Side-chain swaps in a minibinder against a DUF5678 protein

The target is a DUF5678 domain-containing protein from Chloroflexota.

Target sequence: MTPIVLREESLIEAVNQAARQEGLDTAELVARAVRYYLAAYRQQRILIETDAWQRLDAQERARFEGRYVAVCHGQVVDSDPDQGELYRRIHDRYGNQSVLITPGGSQPATRYRIRSARR

Starting binder: SMSAEELLEELLRELQEEVEDYENFMRNGPGKVSEKAREQLERFMRPIIMLIEFITALLEEMRRRRRRRRS

Modelled complex:
């Protein structure tokens, strides 16, 4: 028997109460909270990929002038002049994994979110 | 239709996949990412670990309640 078990029971009660107040099933409330937090976490992963892209020297970035790049784990893993084609390939290969898609070249990176809004 | 247990199990899988990605990034990530950025990501990962623990406890409670009702 541990304090962790008692803390989790108290949290379960609080979540059940919040679900009742919202008129939601408890599992549905949890799903909303989890998916909200995963989106926030994945944005942090994209910020880190942006940092890695911007830490490349300008010569390395210039190799991708006129192309969009996909950055994952700090490396350019794909590029294409057509953003839609690149997005489709990245989505097919990487699914929901955090992959930055940004214009290549020496211009400052523009932040992009790979994930589309879902209801 | 998806049951409450099925939904929670799906959430666990999604969270666990994120942990696997995090572990791979921390193990194999590029040296150009700063130590401060790595520390920041770790802080954001902690709630995912806590959510895994919470949902696991919730599933156990739901399964325990279902067993009692059938008895």
């Amino acid at each position: 028997m541990t304090p962790i078990v008692l803390r989790e029971e108290s949290l379960i009660e609080a979540v059940n109460q919040a679900a009742r107040q919202e008129g939601l099933d408890t599992a549905e409330l949890v799903a909303r909270a989890v998916r909200y937090y995963l989106a926030a976490y994945r944005q942090q992963r994209i910020l880190i990929e942006t940092d890695a892209w911007q830490r490349l020297d300008a010569q390395e970035r210039a190799r991708f002038e006129g192309r969009y790049v996909a950055v994952c784990h700090g490396q350019v893993v794909d590029s294409d002049p057509d953003q839609g084609e690149l997005y489709r390939r990245i989505h097919d290969r990487y699914g929901n994994q955090s992959v930055l898609i940004t214009p290549g070249g020496s211009q400052p990176a523009t932040r992009y979110r790979i994930r589309s809004a879902r209801r | 239709s998806m049951s409450a247990e099925e939904l929670l199990e799906e959430l666990l899988r999604e969270l666990q996949e994120e942990v696997e990605d995090y572990e791979n990034f921390m193990r194999n990530g590029p040296g150009k990412v700063s130590e401060k950025a790595r520390e920041q990501l770790e802080r954001f990962m902690r709630p995912i670990i806590m959510l895994i623990e919470f949902i696991t406890a919730l599933l156990e409670e739901m399964r325990r309640r279902r067993r009692r009702r059938r008895s």

Every structure and outcome here is computed, so each verdict comes from a prediction and none from an assay.

Following Asn24Glu/Pro47Gly, predicted binding is essentially unaltered, and the starting design remains the template. Glu24, in the binder's first helix, rests on target His73 as the asparagine did. Gly47, in the second helix, nearly loses the proline's contact with target Tyr37, but binder Phe44 now packs on that ring and may compensate.

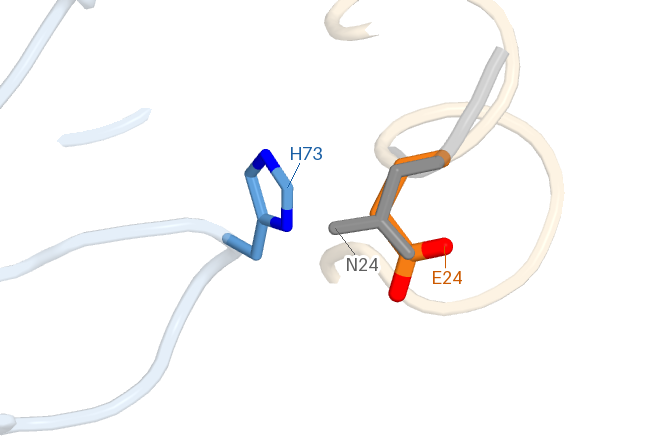
Asn24Glu beside target His73, with the old side chain gray, the new one orange and target residues blue. Throughout, dashed lines are the polar contacts of just the one model drawn; the text goes by what most predictions agree on, which may be fewer bonds.

Phe25Met/Lys36Arg leaves the binder's modelled hold on the target tighter, and this design becomes the template. Met25, in the first helix, packs on target Arg45, Ile48 and His73, just as the phenylalanine did, while position 36 makes no steady contact either way. Nearby, binder Ser34 gains a backbone hydrogen bond to target Asp51, and binder Pro30 leaves target His73 and Gly74. A flexible methionine may settle into this site more easily than a rigid ring, though the two swaps are not separated.

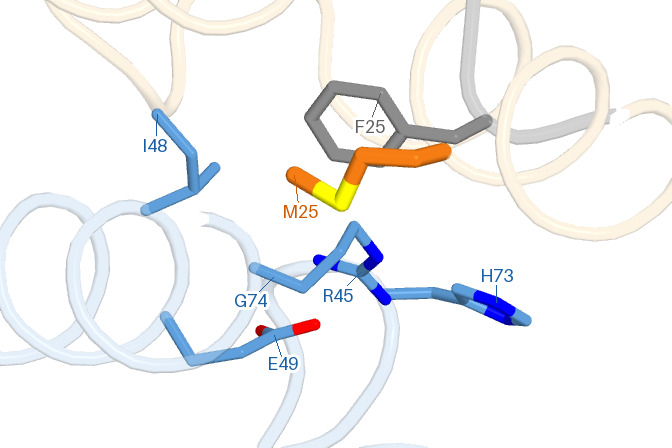
Phe25Met with target Arg45, Ile48, Glu49, His73 and Gly74.

By the prediction, Leu11Pro/Lys32Arg leaves the binder holding about as tightly, so the template stays. Pro11 keeps the leucine's packing on target Ala31 and Val34 but loses Val30. In the binder's loop, Arg32 retains the backbone hydrogen bond to target Arg55 and trades target Gly74 for packing on Ala52 and Leu56 and a salt bridge with Glu60. Proline usually strains a helix, so the arginine's gains may be masking a cost.

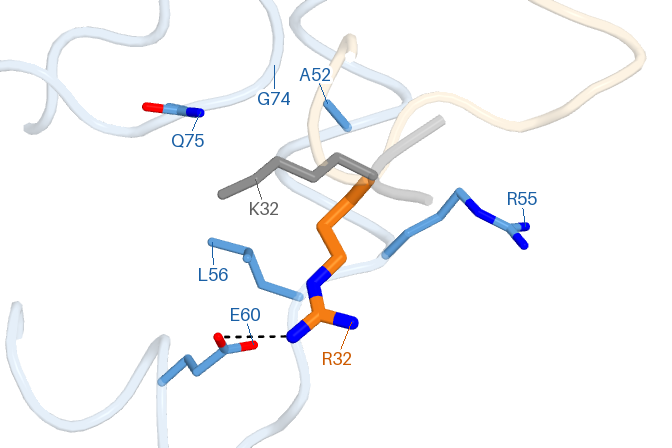
Lys32Arg with target Ala52, Arg55, Leu56, Glu60, Gly74 and Gln75.

Upon Leu7Ser/Glu14Tyr/Leu58Asn, the complex is predicted to form far less readily, and the swaps are dropped. The binder cannot be placed with confidence, so only the old contacts guide us. Its Leu7 covered target Ala27 and Ala31, its Leu58 covered target Ile12, and its Glu14 paired with target Arg35 and Arg42. Turning both leucines polar while removing that charge plausibly undermines both helices at once.

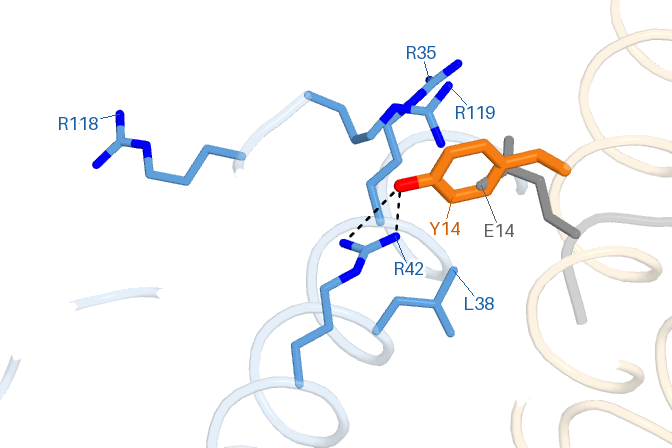
Glu14Tyr with target Arg35, Leu38, Arg42, Arg118 and Arg119.

The bottom line on Leu15Arg/Ala37Ile is much poorer predicted binding, and the template stands. Binder Leu15 lay on target Val34 and Leu38; the arginine keeps only Leu38 and brings a positive charge close to target Arg42. Ile37 packs on target Asp51 and Ala52, where the alanine made little contact. The pose shifts, and binder Glu14 loses its salt bridge to target Arg42. I suspect the charge in a hydrophobic site, though the bulkier isoleucine may contribute.

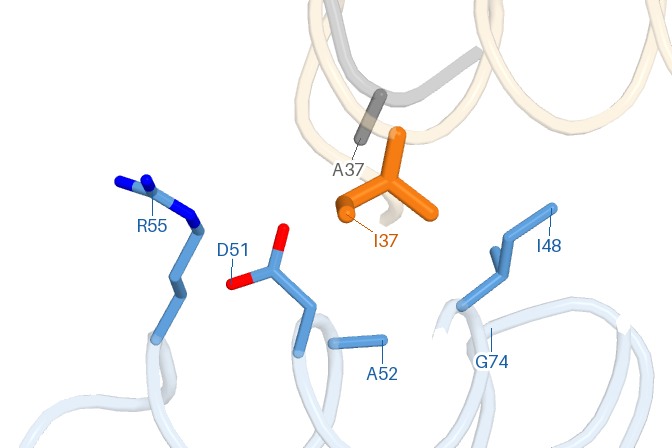
Ala37Ile, with the old binder laid onto the new pose, near target Ile48, Asp51, Ala52, Arg55 and Gly74.

Under Leu15Ile/Tyr22Ser/Glu61Asp, the computed affinity moves downward, and nothing is kept. Ile15 still touches target Val34 but no longer Leu38. Ser22 hydrogen-bonds to target Tyr41 and Arg45, where the tyrosine only grazed Tyr41, and Asp61 just brushes target Ile12. Isoleucine branches closer to the backbone than leucine, so the loss may reflect shape at position 15, and the new hydrogen bonds do not offset it.

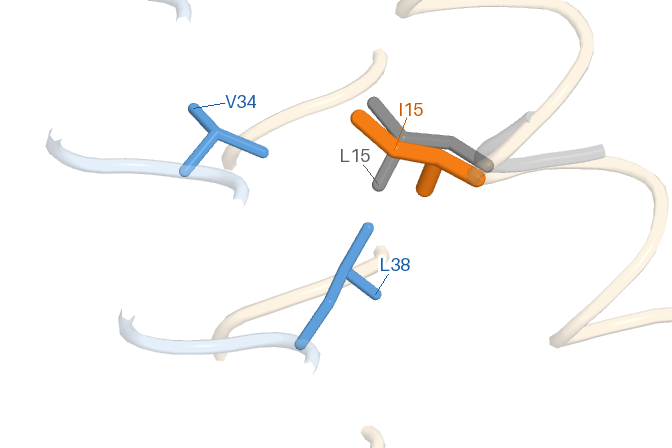
Leu15Ile with target Val34 and Leu38.

Following Leu15Met/Gly31Tyr/Phe54Leu, predicted binding is reduced, and the template is unchanged. Met15 preserves both of the leucine's contacts, and Tyr31 in the loop adds packing on target His73 and Gly74. The clearer loss is in the second helix, where Phe54 spanned target Leu11, Ile12 and Val15 and the leucine reaches only Leu11. That patch probably needs the broad face of a ring, although any of these swaps could carry a cost.

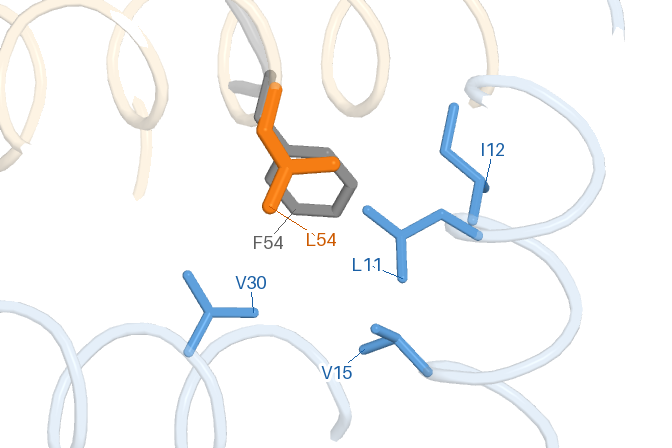
Phe54Leu with target Leu11, Ile12, Val15 and Val30.

Glu10Lys/Leu15Val leaves the modelled hold looser and is set aside. Binder Glu10 formed a salt bridge with target Arg35, and the lysine puts a like charge there instead. Val15 is too short to do more than skim target Val34 and Leu38, and binder Glu14 loses target Leu38 and Arg42. Repulsion and thinner packing are both plausible causes.

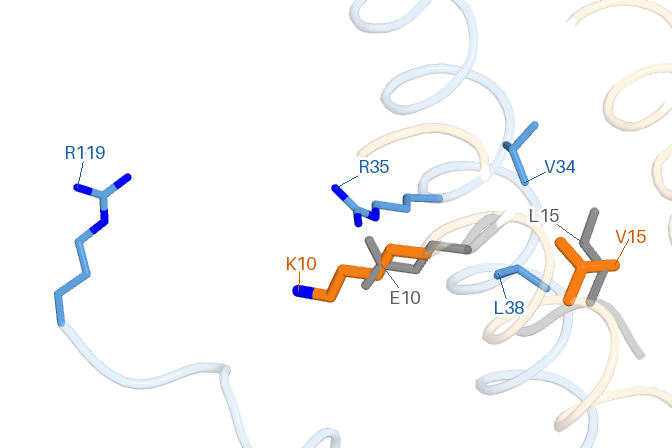
Leu15Val and Glu10Lys with target Val34, Arg35, Leu38 and Arg119.

In the model, Leu15Arg/Leu41Val leaves the binder holding far less tightly, so the template stays. No reliable pose emerges. Binder Leu41 normally sits against target Tyr41, Gln44, Arg45 and Ile48, a site that valine would likely underfill. Arginine at 15, however, has already featured in a large drop, so the valine's share is unknown.

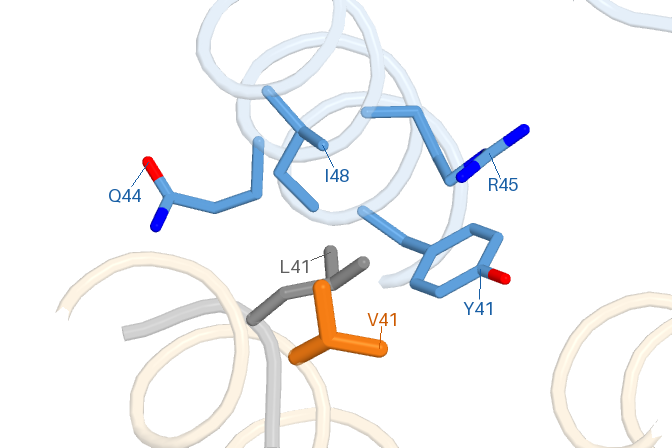
Leu41Val with target Tyr41, Gln44, Arg45 and Ile48.

Upon Glu18Asp/Gln40Ile, the predicted complex forms less readily, and neither swap is kept. Asp18 retains the glutamate's packing on target Leu38, Tyr41 and Arg42 and its salt bridge to Arg42, adding another to Arg118. Ile40 packs on target Gln44, which the glutamine hardly reached. The losses fall on neighbours in the first helix: binder Glu14 leaves target Leu38 and Arg42, and binder Asp21 loses its hydrogen bond to target His73.

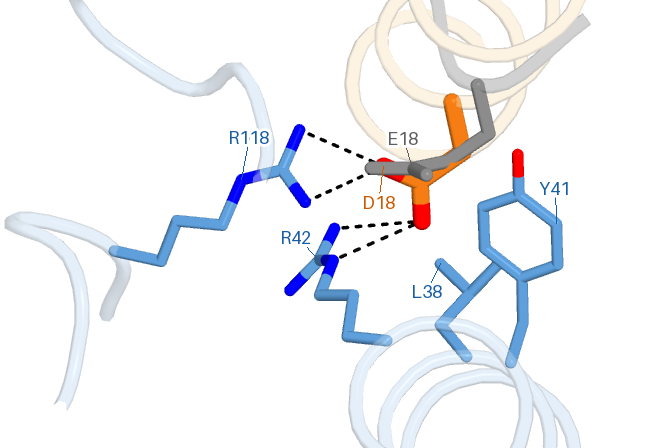
Glu18Asp with target Leu38, Tyr41, Arg42 and Arg118.

For Leu8Val/Glu18Asp, the computed verdict is poorer binding, and the template holds. Binder Leu8 packed on target Ala27 and Val30, whereas valine scarcely reaches Ala27. Asp18 again keeps its own contacts while binder Glu14 and Asp21 suffer the same losses as before. The repetition suggests that the shorter acid reaches its partner at the expense of its neighbours.

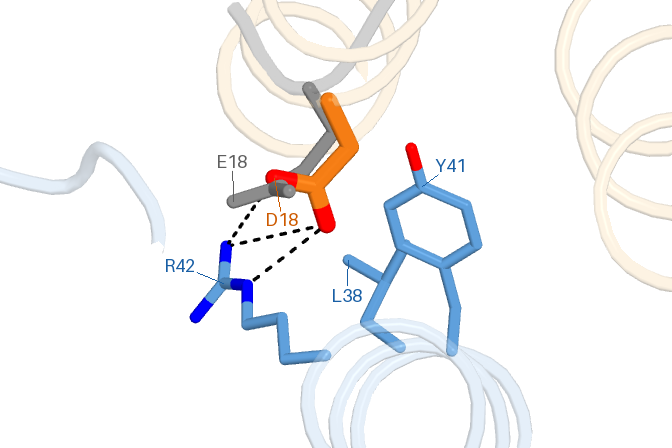
Glu18Asp with target Leu38, Tyr41 and Arg42.

Under Ala4Arg/Phe44Tyr, predicted affinity does not move appreciably, and the template is retained. Arg4, near the binder's N-terminus, packs on target Asp25 and Ala27 and forms a salt bridge with Asp25; such exposed pairs often contribute little. Tyr44 reproduces the phenylalanine's packing on target Tyr41 and Gln44 and its backbone hydrogen bond to Tyr37, so there seems to be room for a hydroxyl.

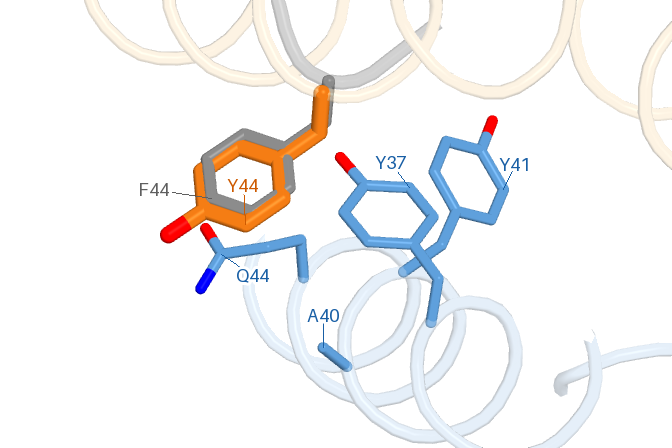
Phe44Tyr with target Tyr37, Ala40, Tyr41 and Gln44.

Following Pro47Trp/Leu51Val, modelled binding is sharply reduced, and both swaps are discarded. Trp47 packs on target Tyr37 as proline did, but Val51 all but loses the leucine's contact with target Val34. Farther off, binder Glu18 leaves target Leu38 and binder Met25 leaves target Ile48. A bulky ring one turn from a shortened side chain may unseat the helix, though the contacts hardly explain so large a drop.

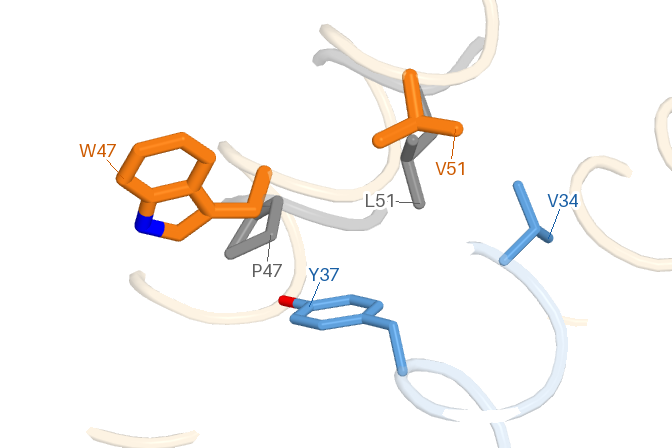
Pro47Trp and Leu51Val with target Val34 and Tyr37.

Asp21Glu/Ser34Tyr loosens the predicted hold, so the template stays. Glu21 keeps the aspartate's bonds to target Arg45 and His73. Tyr34 gives up the serine's backbone hydrogen bond to target Asp51, instead packing on target Ile48 and His73 and hydrogen-bonding to Glu49 and the His73 backbone. Meanwhile, binder Met25 loses target Ile48, and binder Leu41 loses target Tyr41 and Gln44. The ring may be displacing more useful packing than it supplies.

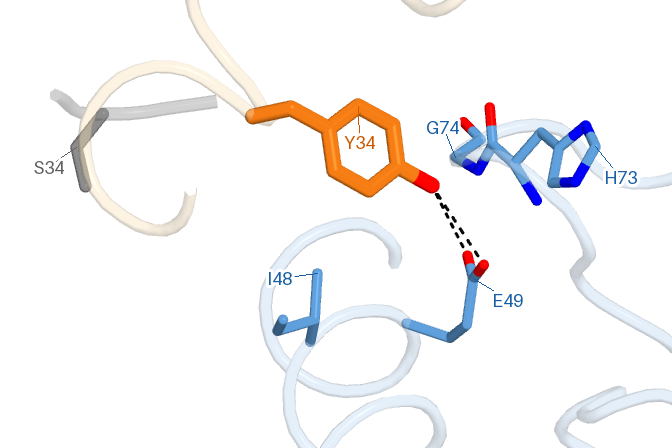
Ser34Tyr, with the old binder laid onto the new pose, near target Ile48, Glu49, His73 and Gly74.

Glu23Arg/Met25Phe is expected to leave the binder holding less tightly and is not carried forward. Position 23 has no steady target contact with either residue. The restored Phe25 packs on target Ile48 and His73 but misses Arg45, which methionine reaches. Since Arg36 is still present, this supports methionine as the source of the earlier gain, although the charge reversal at 23 clouds the comparison.

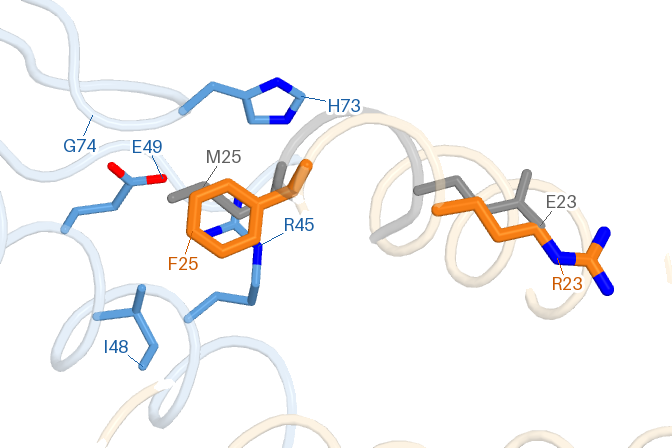
Met25Phe and Glu23Arg with target Arg45, Ile48, Glu49, His73 and Gly74.

Upon Tyr22Phe/Leu41Arg, the modelled complex forms far less readily, and the template stands. Phe22 loses only a marginal contact with target Tyr41. Arg41 abandons the leucine's packing site, touching target His73 and placing its charge near target Arg45, and binder Met25 comes off target Arg45 and Ile48. Lost packing and repulsion at position 41 are the likeliest explanation.

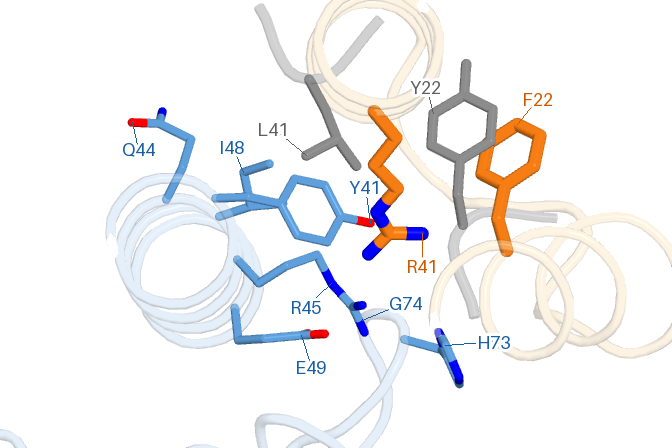
Leu41Arg and Tyr22Phe with target Tyr41, Gln44, Arg45, Ile48, Glu49, His73 and Gly74.

The prediction for Leu7Asn/Leu41Glu/Phe54Tyr is much poorer binding, and none of the swaps is kept. Glu41 forms a salt bridge with target Arg45 but loses target Tyr41, Gln44 and Ile48. Asn7 gives up the leucine's packing on target Ala27 and Ala31, Tyr54 exchanges target Leu11 and Val15 for Val30, and the pose shifts. Even a complementary charge seems unable to make up for this much disturbed hydrophobic contact.

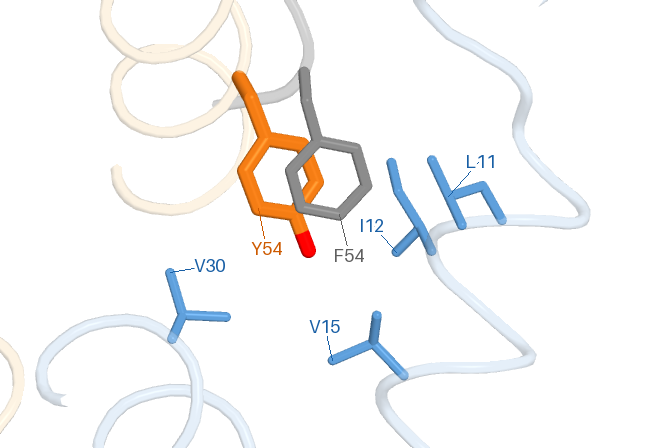
Phe54Tyr with target Leu11, Ile12, Val15 and Val30.

Under Glu14Tyr/Leu41Ile/Phe44Asn, computed affinity falls steeply, and the template is unchanged. Again there is no trustworthy pose to inspect. The swaps remove the acid that paired with target Arg35 and Arg42, and alter both binder residues that packed on target Tyr41 and Gln44. Both designs with Tyr14 have lost their pose, but each carries other suspect swaps.

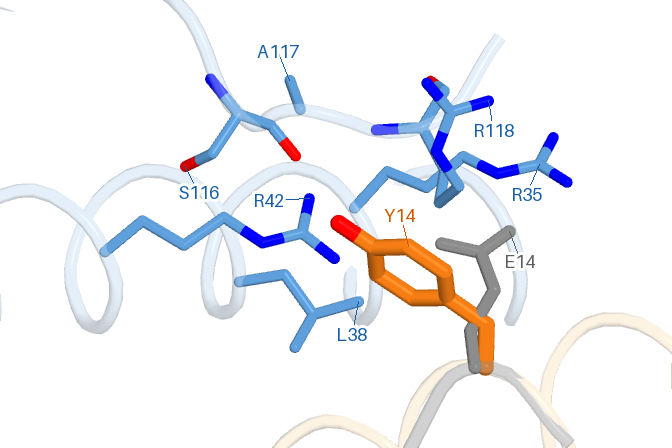
Glu14Tyr, with the variant laid onto the earlier design's pose, near target Arg35, Leu38, Arg42, Ser116, Ala117 and Arg118.

Following Ala4Ser/Asn28Val/Ala37Ser, predicted binding is enhanced, and this design becomes the template. Each old residue made only glancing contact. Now Ser4 hydrogen-bonds to target Asp25, Val28 in the loop packs on target His73, and Ser37 packs on target Ile48 and Asp51 and hydrogen-bonds to Asp51. Binder Ser34 also adds a hydrogen bond to that aspartate. These small side chains seem to engage the rim while leaving the centre largely undisturbed, though none can be credited alone.

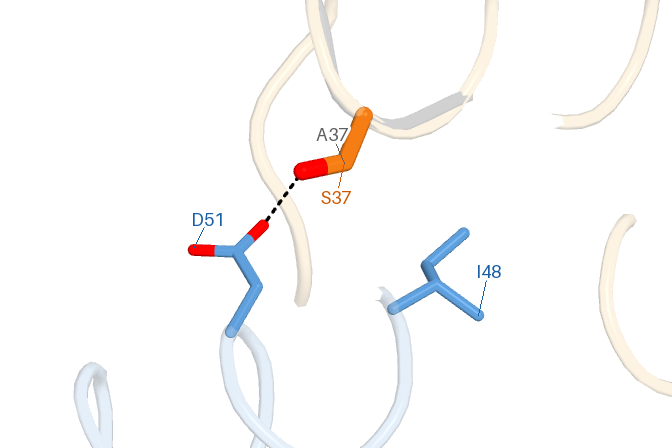
Ala37Ser with target Ile48 and Asp51.

That design is the best overall. It carries Ala4Ser/Phe25Met/Asn28Val/Lys36Arg/Ala37Ser, has a confidently modelled interface and is predicted to bind far better than the start.

Final binder: SMSSEELLEELLRELQEEVEDYENMMRVGPGKVSERSREQLERFMRPIIMLIEFITALLEEMRRRRRRRRS

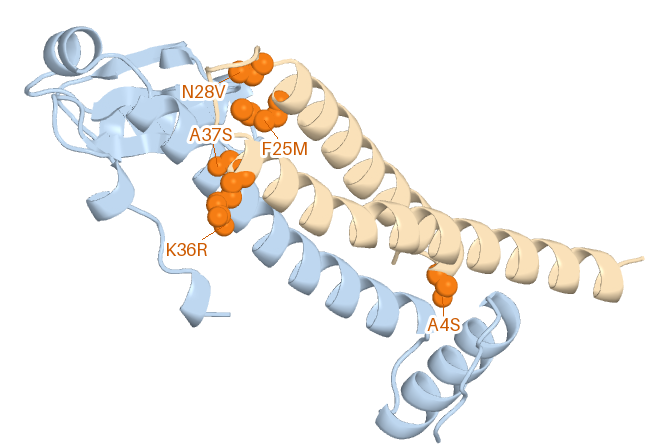
The whole final complex, with the target pale blue, the binder pale orange and the side chains that differ from the start as orange spheres.

Because the swaps always came in groups, the lessons rest on recurring patterns. The predictions favor, above all, well-fitted hydrophobic side chains against the target's helices: binder Leu15 on target Val34 and Leu38, and binder Leu41 among target Tyr41, Gln44, Arg45 and Ile48. Every design that replaces either fares worse, even with another hydrophobic residue. They also favor keeping binder Phe54 over target Leu11, Ile12 and Val15, keeping the leucines at binder positions 7, 8, 51 and 58, and having an aromatic ring at 44.

Along the first helix, the predictions favor acids facing target Arg35, Arg42 and Arg45, namely binder Glu14, Glu18 and Asp21, with glutamate apparently preferred to aspartate at 18. Around target Ile48, Asp51 and His73 they favor flexible or compact binder residues: Met25, Val28, Ser34 and Ser37. Binder Ser4 supplies a hydroxyl to target Asp25.

The things to avoid are positive charges beside the target's arginines, shortened or polar replacements for the packing leucines, and bulk at binder positions 34 and 37. In these models, a new contact is seldom worth having if it costs packing already in place.